Mutating a nanobody against bacterial CRISPR-associated endonuclease Cas1

Target, Cas1: MEKSIYIFSDGELRRKGNTLYFEGPAGRKYVPVENVRELLIFGEVTINKKLLDFCSQQEILLHFFNPDYALEN

Starting nanobody, numbered sequentially rather than by an antibody scheme: QVQLQESGGGLVQPGGSLRLSCIASGRTLDNMLIGWFRQVPGKERTFVSGIIWGDGREYYVNSVKGRFTISRDRAKNTVYLQMNSLKPEDTAVYYCAAPIDVSDENYWGQGTQVTVSS

Predicted structure:
């Protein structure tokens, strides 16, 4: 059973032990990683190598999305 | 919390257009994304487009970019999804959602059916 987790806010995603935390405007939230196929990251999210190594080890895909809106002159 | 009321679905021909509306009531937060997910039978709901309430950042999946436009009217607490150049593969139930920070499979509304067929 595999699921997708979306991160929509700006903040920081960290590894702690065998789990992940997201620190954002609404505070700190544990991100359960059991049966997670992928994280889809929309906000400006800080990550480090320790997090990347953990996701690789757990076979969790990371997808990053950039915002799009018109800039006017 | 915020409550969402969606409308605007229907049946259209390929190449046609629809405009979905999502009215938000209750407390909105600046970092709240309000947007749309869609689901075809037998598959999980997938993100389509959303807008960050406070700063207006817009997000689109690649399959709809250039065809769909999301917008917000803060005075009316409403998010719109303008769907142009509709294709049969856009056929789905469209759900308005307002996740906070991280998705956790929270409530999705009743949904509105969009059907694109000749």
């Amino acid at each position: 059973m595999e699921k997708s987790i979306y991160i929509f806010s700006d903040g920081e995603l960290r590894r702690k032990g065998n789990t992940l935390y997201f620190e954002g405007p609404a505070g700190r939230k544990y991100v359960p990683v059991e049966n997670v196929r992928e994280l889809l990251i929309f906000g400006e999210v800080t990550i480090n190598k320790k997090l990347l190594d953990f996701c690789s080890q757990q076979e969790i895909l990371l997808h990053f999305f950039n915002p799009d809106y018109a800039l006017e002159n | 919390q915020v409550q969402l009321q969606e409308s605007g679905g229907g049946l259209v021909q390929p190449g046609g257009s629809l405009r979905l509306s999502c009215i938000a009531s209750g407390r909105t937060l600046d970092n709240m994304l309000i947007g749309w997910f869609r689901q075809v039978p037998g598959k999980e709901r997938t993100f389509v487009s959303g807008i960050i309430w406070g700063d207006g950042r817009e997000y689109y999946v690649n399959s709809v970019k250039g065809r769909f436009t999301i917008s917000r009217d803060r005075a009316k607490n409403t998010v719109y999804l303008q769907m142009n150049s509709l294709k049969p593969e856009d056929t789905a139930v469209y759900y308005c959602a307002a996740p906070i920070d991280v998705s956790d499979e929270n409530y999705w509304g009743q949904g509105t059916q969009v059907t694109v067929s000749s």

All structures and binding outcomes here are computed predictions, not laboratory measurements.

1. The first round makes P99V in CDR3, where the proline rests against target F8. The predicted outcome for binding is an improvement, and this design becomes the incumbent. The valine packs against target Y6 instead, while target F8 picks up binder I52 and a hydrogen bond from binder R57 to its backbone. Removing the proline's constraint may let the binder settle better over both aromatic rings.

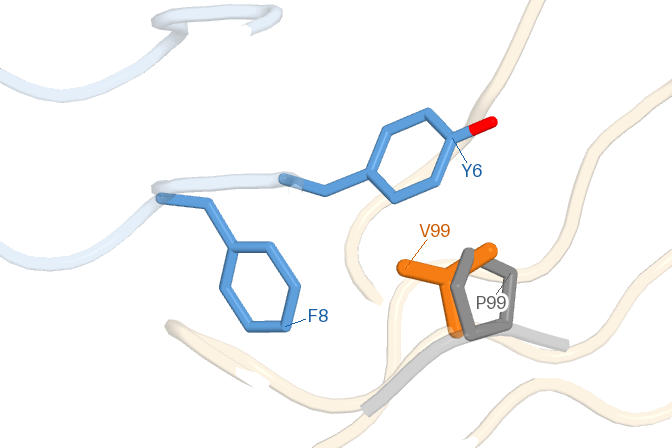
P99V near target Y6 and F8, with the old binder laid onto the new pose, the old side chain gray, the new one orange and target residues blue. These views use one predicted model apiece and draw its polar contacts as dashes; the description keeps to bonds found in a majority of the models.

2. V99Y puts an aromatic ring in place of the valine lying against target Y6. Bearing this mutation, the binder is predicted to bind less strongly, so valine stays. The tyrosine still meets target Y6 and even adds a hydrogen bond to it, so the contacts don't explain the loss. The ring may simply be too bulky here.

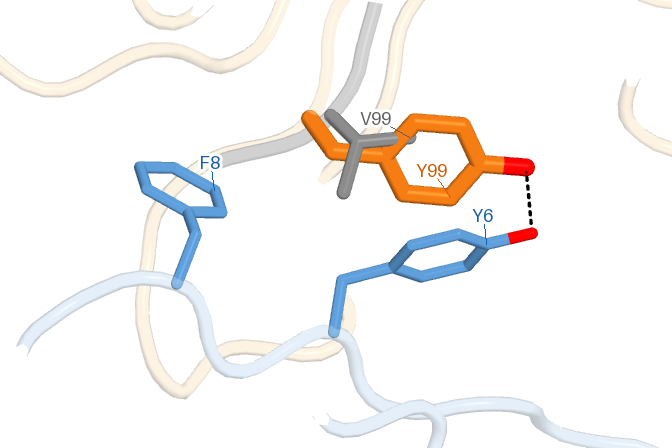
V99Y beside target Y6 and F8.

3. I52F/N106E changes a CDR2 isoleucine that sits on target F8 and a CDR3 asparagine that grazes target S4 and Y6. What the pair produces is weaker predicted binding, and it is dropped. The phenylalanine keeps the F8 contact, now joined by binder V99, and the glutamate only brushes Y6. However, binder L33 leaves target F42, and binder Y59 loses both target F65 and its hydrogen bond to the F42 backbone. The larger ring perhaps disturbs the neighbouring packing.

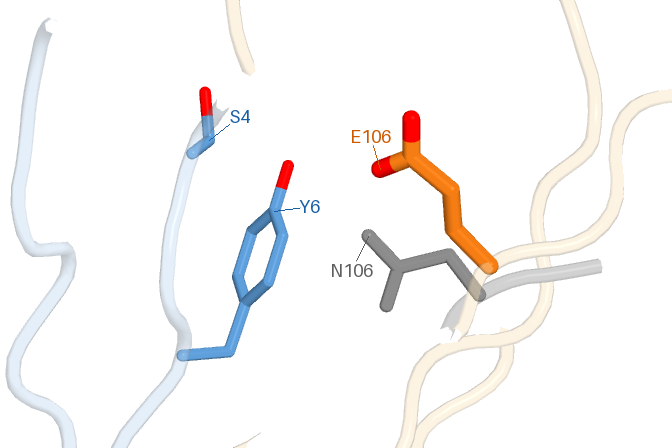
N106E with target S4 and Y6.

4. Y59L/D101W alters two well-connected residues. Binder Y59, in CDR2, lies against target F42, F65, N66 and P67 and hydrogen-bonds to the F42 backbone. Binder D101, in CDR3, hydrogen-bonds to the target backbone at F8 and S9, to the S9 side chain and, through its own backbone, to target K29. Predicted binding afterwards is greatly reduced, and the incumbent stands. The binder can no longer be placed reliably, plausibly because two anchors go at once.

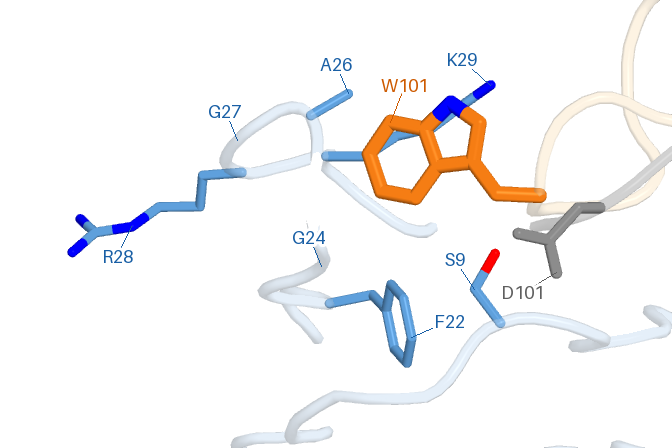
D101W with target residues including S9, F22 and K29.

5. Y59A/D104P removes that same tyrosine ring, along with a CDR3 aspartate that forms a salt bridge with target K3 and touches target P32. This binder is predicted to underperform the incumbent and is set aside. The alanine reaches only target F42, and the proline meets target I5 and P32 with no salt bridge. Either loss could account for the decline.

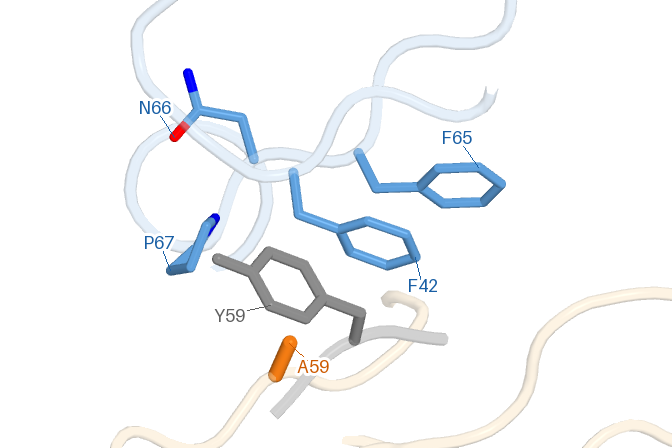
Y59A facing target F42, F65, N66 and P67.

6. D55S/Y59W replaces a CDR2 aspartate that skims target Y69 and enlarges the ring on the target's F42 patch. Predicted affinity is essentially unaltered, and neither mutation is kept. The serine makes no lasting contact, while the tryptophan retains target F42, F65 and the hydrogen bond, which suggests that another aromatic donor can serve here. Elsewhere, binder R57 trades its bond to target F8 for a salt bridge with target D10, binder L33 loses target F42, and binder E58 loses its backbone bond to target D68.

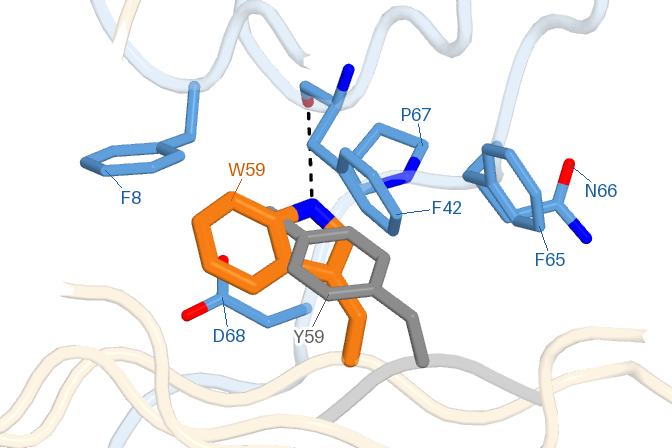
Y59W among target F8, F42 and F65 through D68.

7. The next change is M32W/Y59R, at a CDR1 methionine that just reaches target F8 and the tyrosine on the target's F42 patch. The computed outcome is a decline, so the incumbent remains. The tryptophan finds no steady partner, and the arginine keeps only packing against target F42. Hydrogen bonds from binder R57 and E58 to the target backbone also go. A flexible, charged side chain is probably a poor substitute for a ring among phenylalanines.

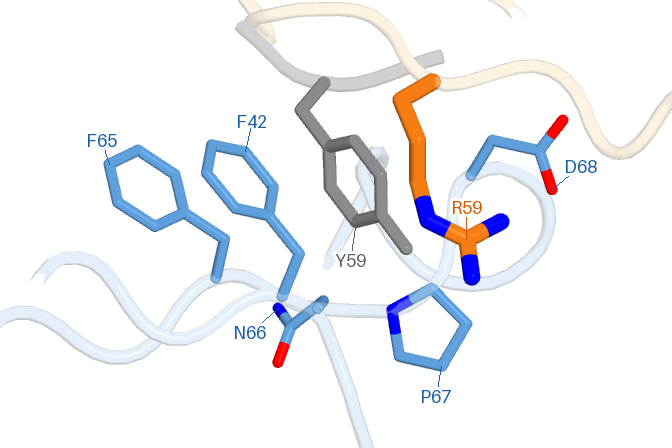
Y59R with target F42 and F65 through D68.

8. G56E/I100D introduces acids at two marginal positions, the glycine near target Y69 and the isoleucine near target Y6 and F8. With both, the binder is expected to bind less strongly, and they are discarded. Neither acid gains a contact, although binder N106 adds a hydrogen bond to the backbone of target S4. The contacts leave the decline unexplained, but altered loop shape or the cost of unpaired charge could contribute.

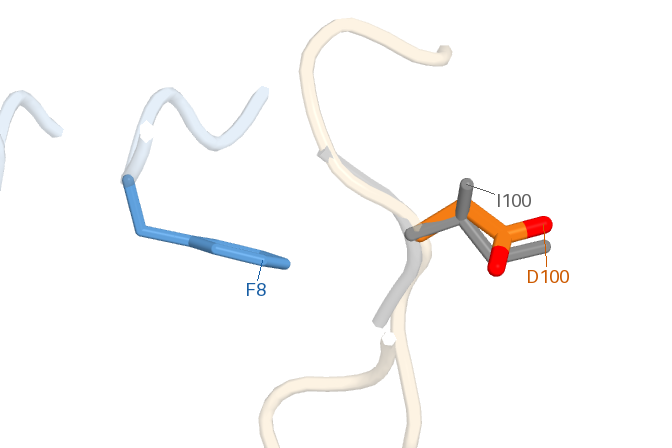
I100D near target F8.

9. R57S/D101Y removes an arginine that bonds to the backbone of target F8 and leans on target P67 and Y69, plus the aspartate that holds target F8 and S9. The pair yields far weaker predicted binding and is not kept. No dependable binding geometry emerges. As in round 4, a bulky aromatic replaces binder D101, which makes that mutation the main suspect.

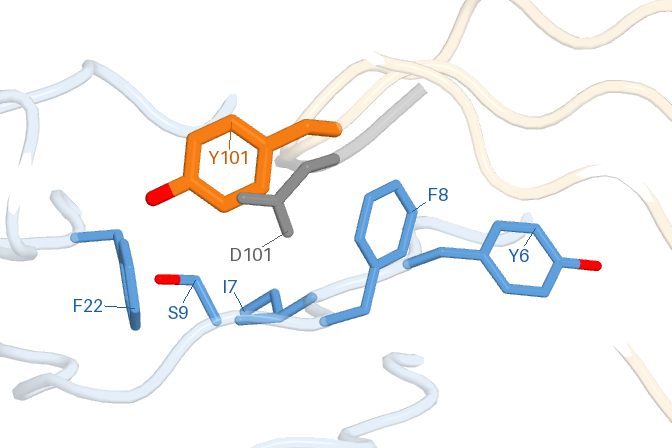
D101Y with target Y6 through S9 and F22.

10. Y59F/D101F takes the hydroxyl from the tyrosine bonded to target F42 and the carboxylate from the residue bonded to target F8 and S9. Modelled binding is sharply reduced, leaving the incumbent in place. Binder F59 keeps the tyrosine's packing partners, and binder F101 lies against target I7, F8, S9, F22 and K29, but the hydrogen bonds at both positions are gone. Binder V102 also shifts from target I7 and F22 to V31. Hydrophobic contact apparently cannot replace these polar anchors.

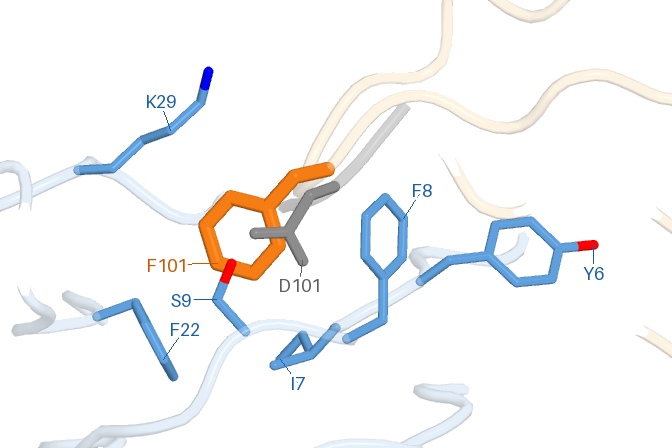
D101F among target Y6 through S9, F22 and K29.

11. M32Y alone replaces the methionine at the edge of target F8. This binder roughly matches the incumbent in predicted binding, so methionine stays. The tyrosine makes the same glancing contact, which probably explains why so little changes.

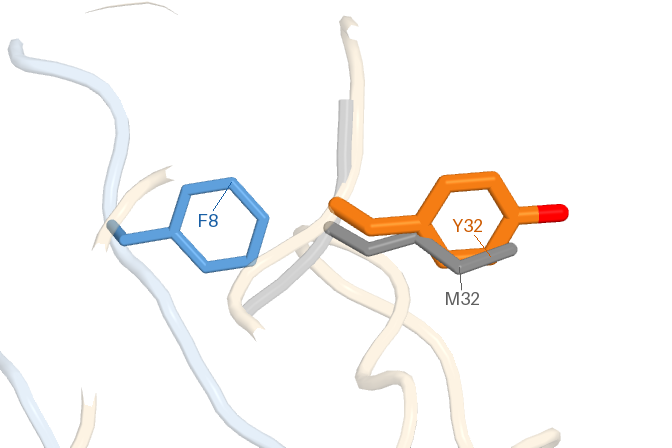
M32Y near target F8.

12. E58T/V99L changes a CDR2 glutamate whose backbone pairs with that of target D68, and the valine on target Y6. Predicted affinity is improved, and both mutations enter the incumbent. The threonine and leucine preserve those contacts, and binder N106 now packs against target Y6 too. Leucine may fill the space better, and threonine may relieve repulsion from the target's aspartate, but the two effects cannot be separated.

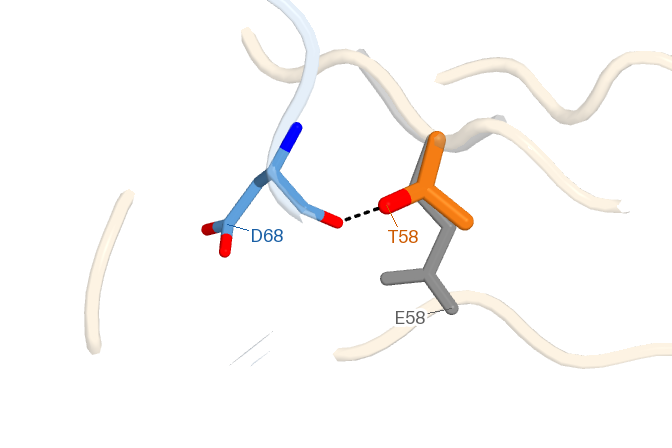
E58T beside target D68.

13. I100L/D101E makes conservative changes to the isoleucine grazing target Y6 and F8 and the aspartate bonded to target F8 and S9. The predicted result is a decline, and the incumbent holds. The glutamate keeps the hydrogen bonds and adds packing against target I7 and S9. However, binder V102 moves from target I7 to I5, and binder D104 loses its packing on target K3. The extra methylene may nudge the loop out of position.

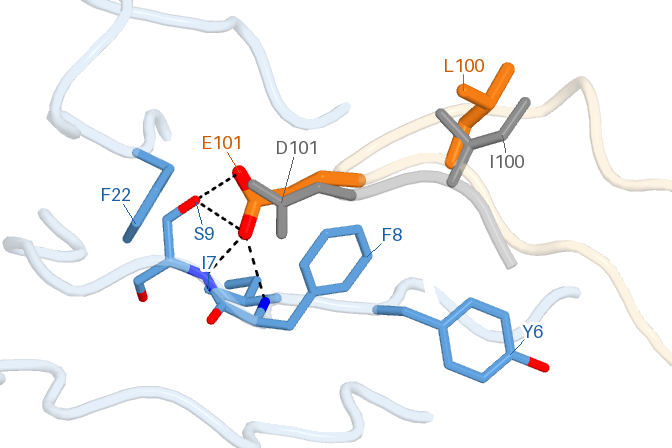
I100L/D101E with target Y6 through S9 and F22.

14. R57K keeps the positive charge of a residue that hydrogen-bonds to the backbone of target F8. Carrying it, the binder is predicted to bind with about the same strength, and arginine is retained. The lysine has no persistent target contact, so the arginine's bond seems to contribute little.

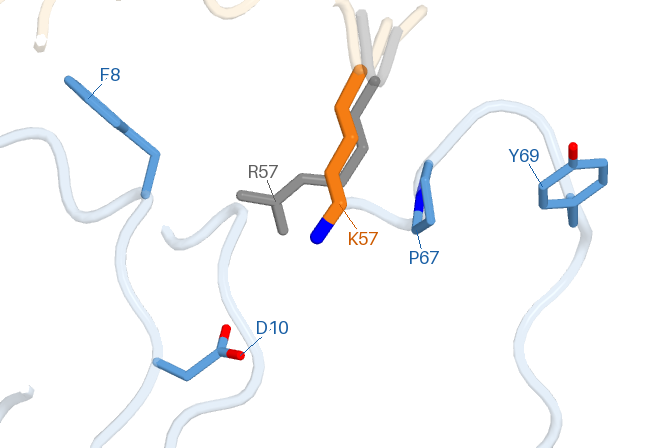
R57K with target F8, D10, P67 and Y69.

15. D104R/N106W reverses the charge paired with target K3 and enlarges the residue resting on target Y6. What follows is much weaker predicted binding, and both mutations are dropped. The modelled complex is too uncertain to read contacts from. Repulsion from target K3 and crowding at target Y6 are both plausible causes.

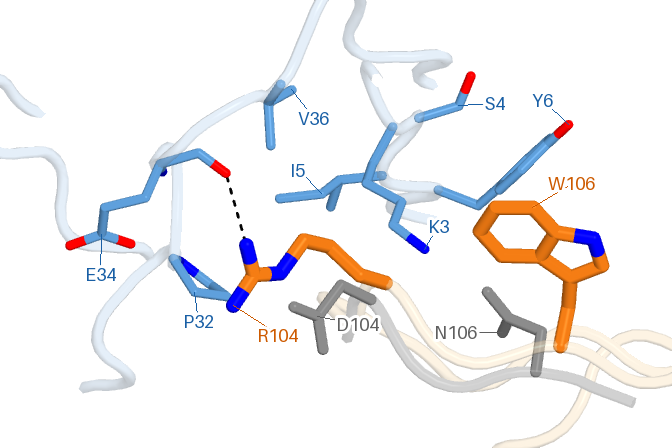
D104R/N106W with target residues including K3, Y6 and P32.

16. S103W/D104Y replaces a serine that lightly touches target S4, I5 and Y6, and again the aspartate paired with target K3. Computed binding is reduced, so the incumbent continues. The tryptophan only skims target S4 and I5, while the tyrosine lies against target K3, I5 and P32. The added bulk seemingly fails to make up for the lost salt bridge.

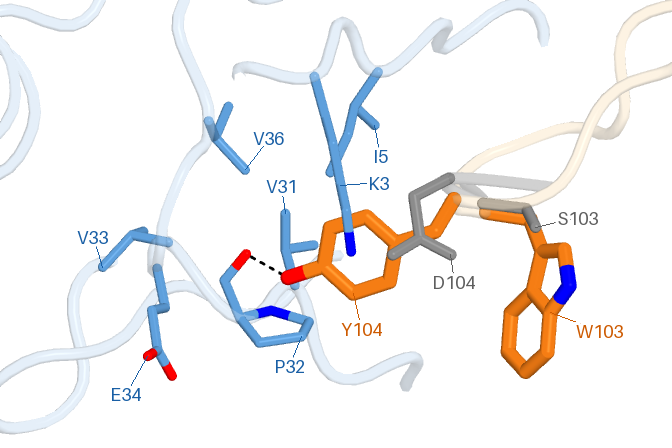
S103W/D104Y with target residues including K3, I5 and P32.

17. L99F/S103D changes the leucine on target Y6 and that same lightly engaged serine. This binder is predicted to fall far short of the incumbent and is set aside. The phenylalanine still meets target Y6 and the aspartate gains a salt bridge with target K29, but binder N106 loses target Y6 and binder F47 loses target L40. Together with round 2, this suggests that rings fit poorly at binder position 99, though the new acid may also pull the loop aside.

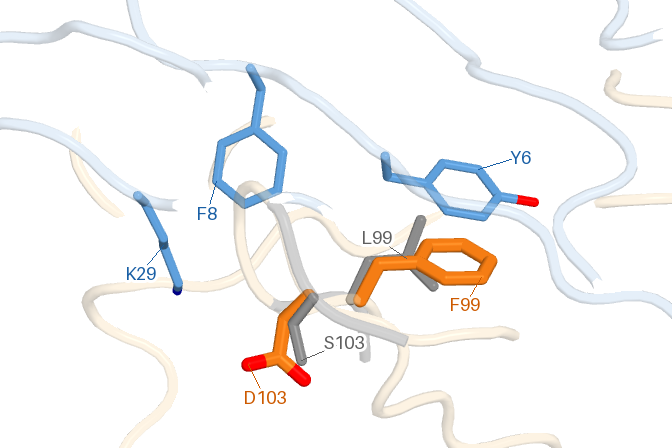
L99F/S103D with target Y6, F8 and K29.

18. T58V swaps a hydroxyl for a methyl on the residue whose backbone pairs with target D68. Expected affinity is about unaltered, and threonine stays. The valine keeps the backbone bond and adds packing against target D68 and Y69 with no evident benefit, so the hydroxyl appears dispensable.

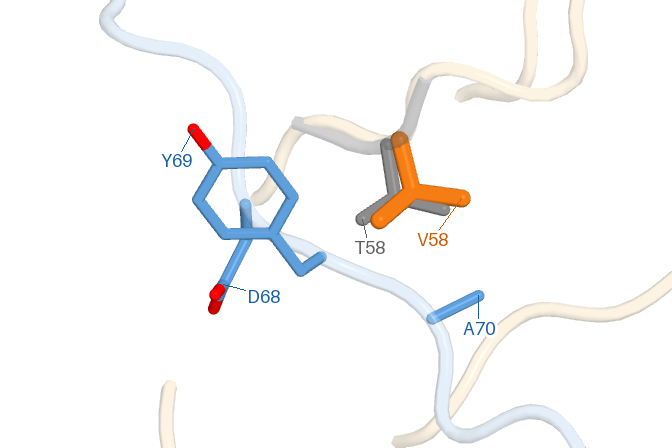
T58V beside target D68, Y69 and A70.

19. M32Y/D55N revisits the methionine grazing target F8 and neutralizes an aspartate that has no stable target contact. The predicted outcome is an improvement, and the pair is carried forward. The tyrosine still only brushes target F8 and the asparagine finds no partner, so the contacts offer no explanation. M32Y alone changes little in round 11, which hints at D55N or the combination, but that comparison uses an earlier incumbent.

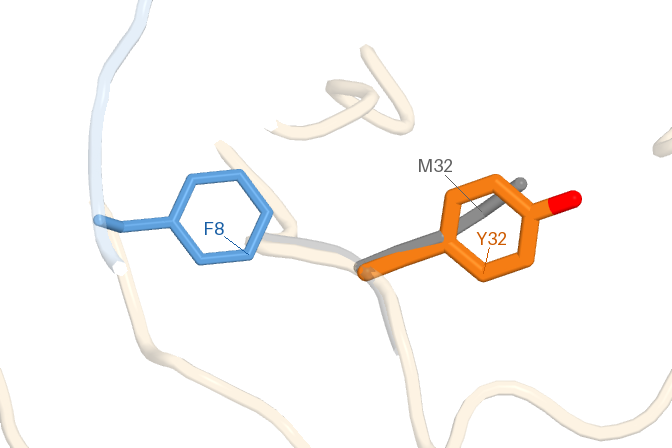
M32Y with target F8.

The best design overall carries M32Y/D55N/E58T/P99L. Its interface is modelled with confidence, and it is predicted to bind far better than the starting nanobody.

Final sequence: QVQLQESGGGLVQPGGSLRLSCIASGRTLDNYLIGWFRQVPGKERTFVSGIIWGNGRTYYVNSVKGRFTISRDRAKNTVYLQMNSLKPEDTAVYYCAALIDVSDENYWGQGTQVTVSS

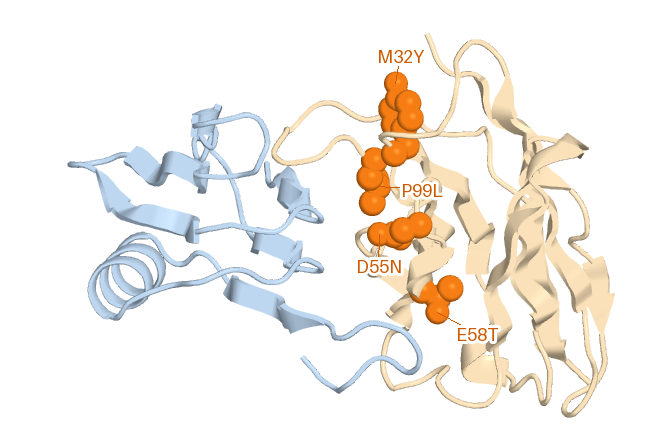
The whole final complex, with the target pale blue, the binder pale orange and the side chains that differ from the start as orange spheres.

The predictions favor a binder that covers the target's aromatic residues and hydrogen-bonds to the backbone beside them. Binder L33 and I52 cover target F8, framework F47 lies on target L40, F42 and F65, and binder F37, L99 and N106 surround target Y6. Of these, L33, F37 and F47 are never varied, so their role rests on the modelled structure alone. Binder position 99 does best with a branched aliphatic side chain, valine or leucine. Position 59 favors an aromatic that can also donate a hydrogen bond to the backbone of target F42, either tyrosine or, apparently, tryptophan.

On the polar side, the predictions favor aspartate at binder 101 for target F8 and S9, and aspartate at binder 104 for target K3. Every replacement of these acids fares worse, although each comes with a second mutation. Binder V102 and T58 pair backbone to backbone with target Y6 and D68 respectively, and valine serves about as well at 58. The changes to avoid are aromatics at binder 99 or 101, loss of the ring at 59 and loss of the negative charge at 104. A new contact is no guarantee of better predicted binding, particularly when it displaces those already in place.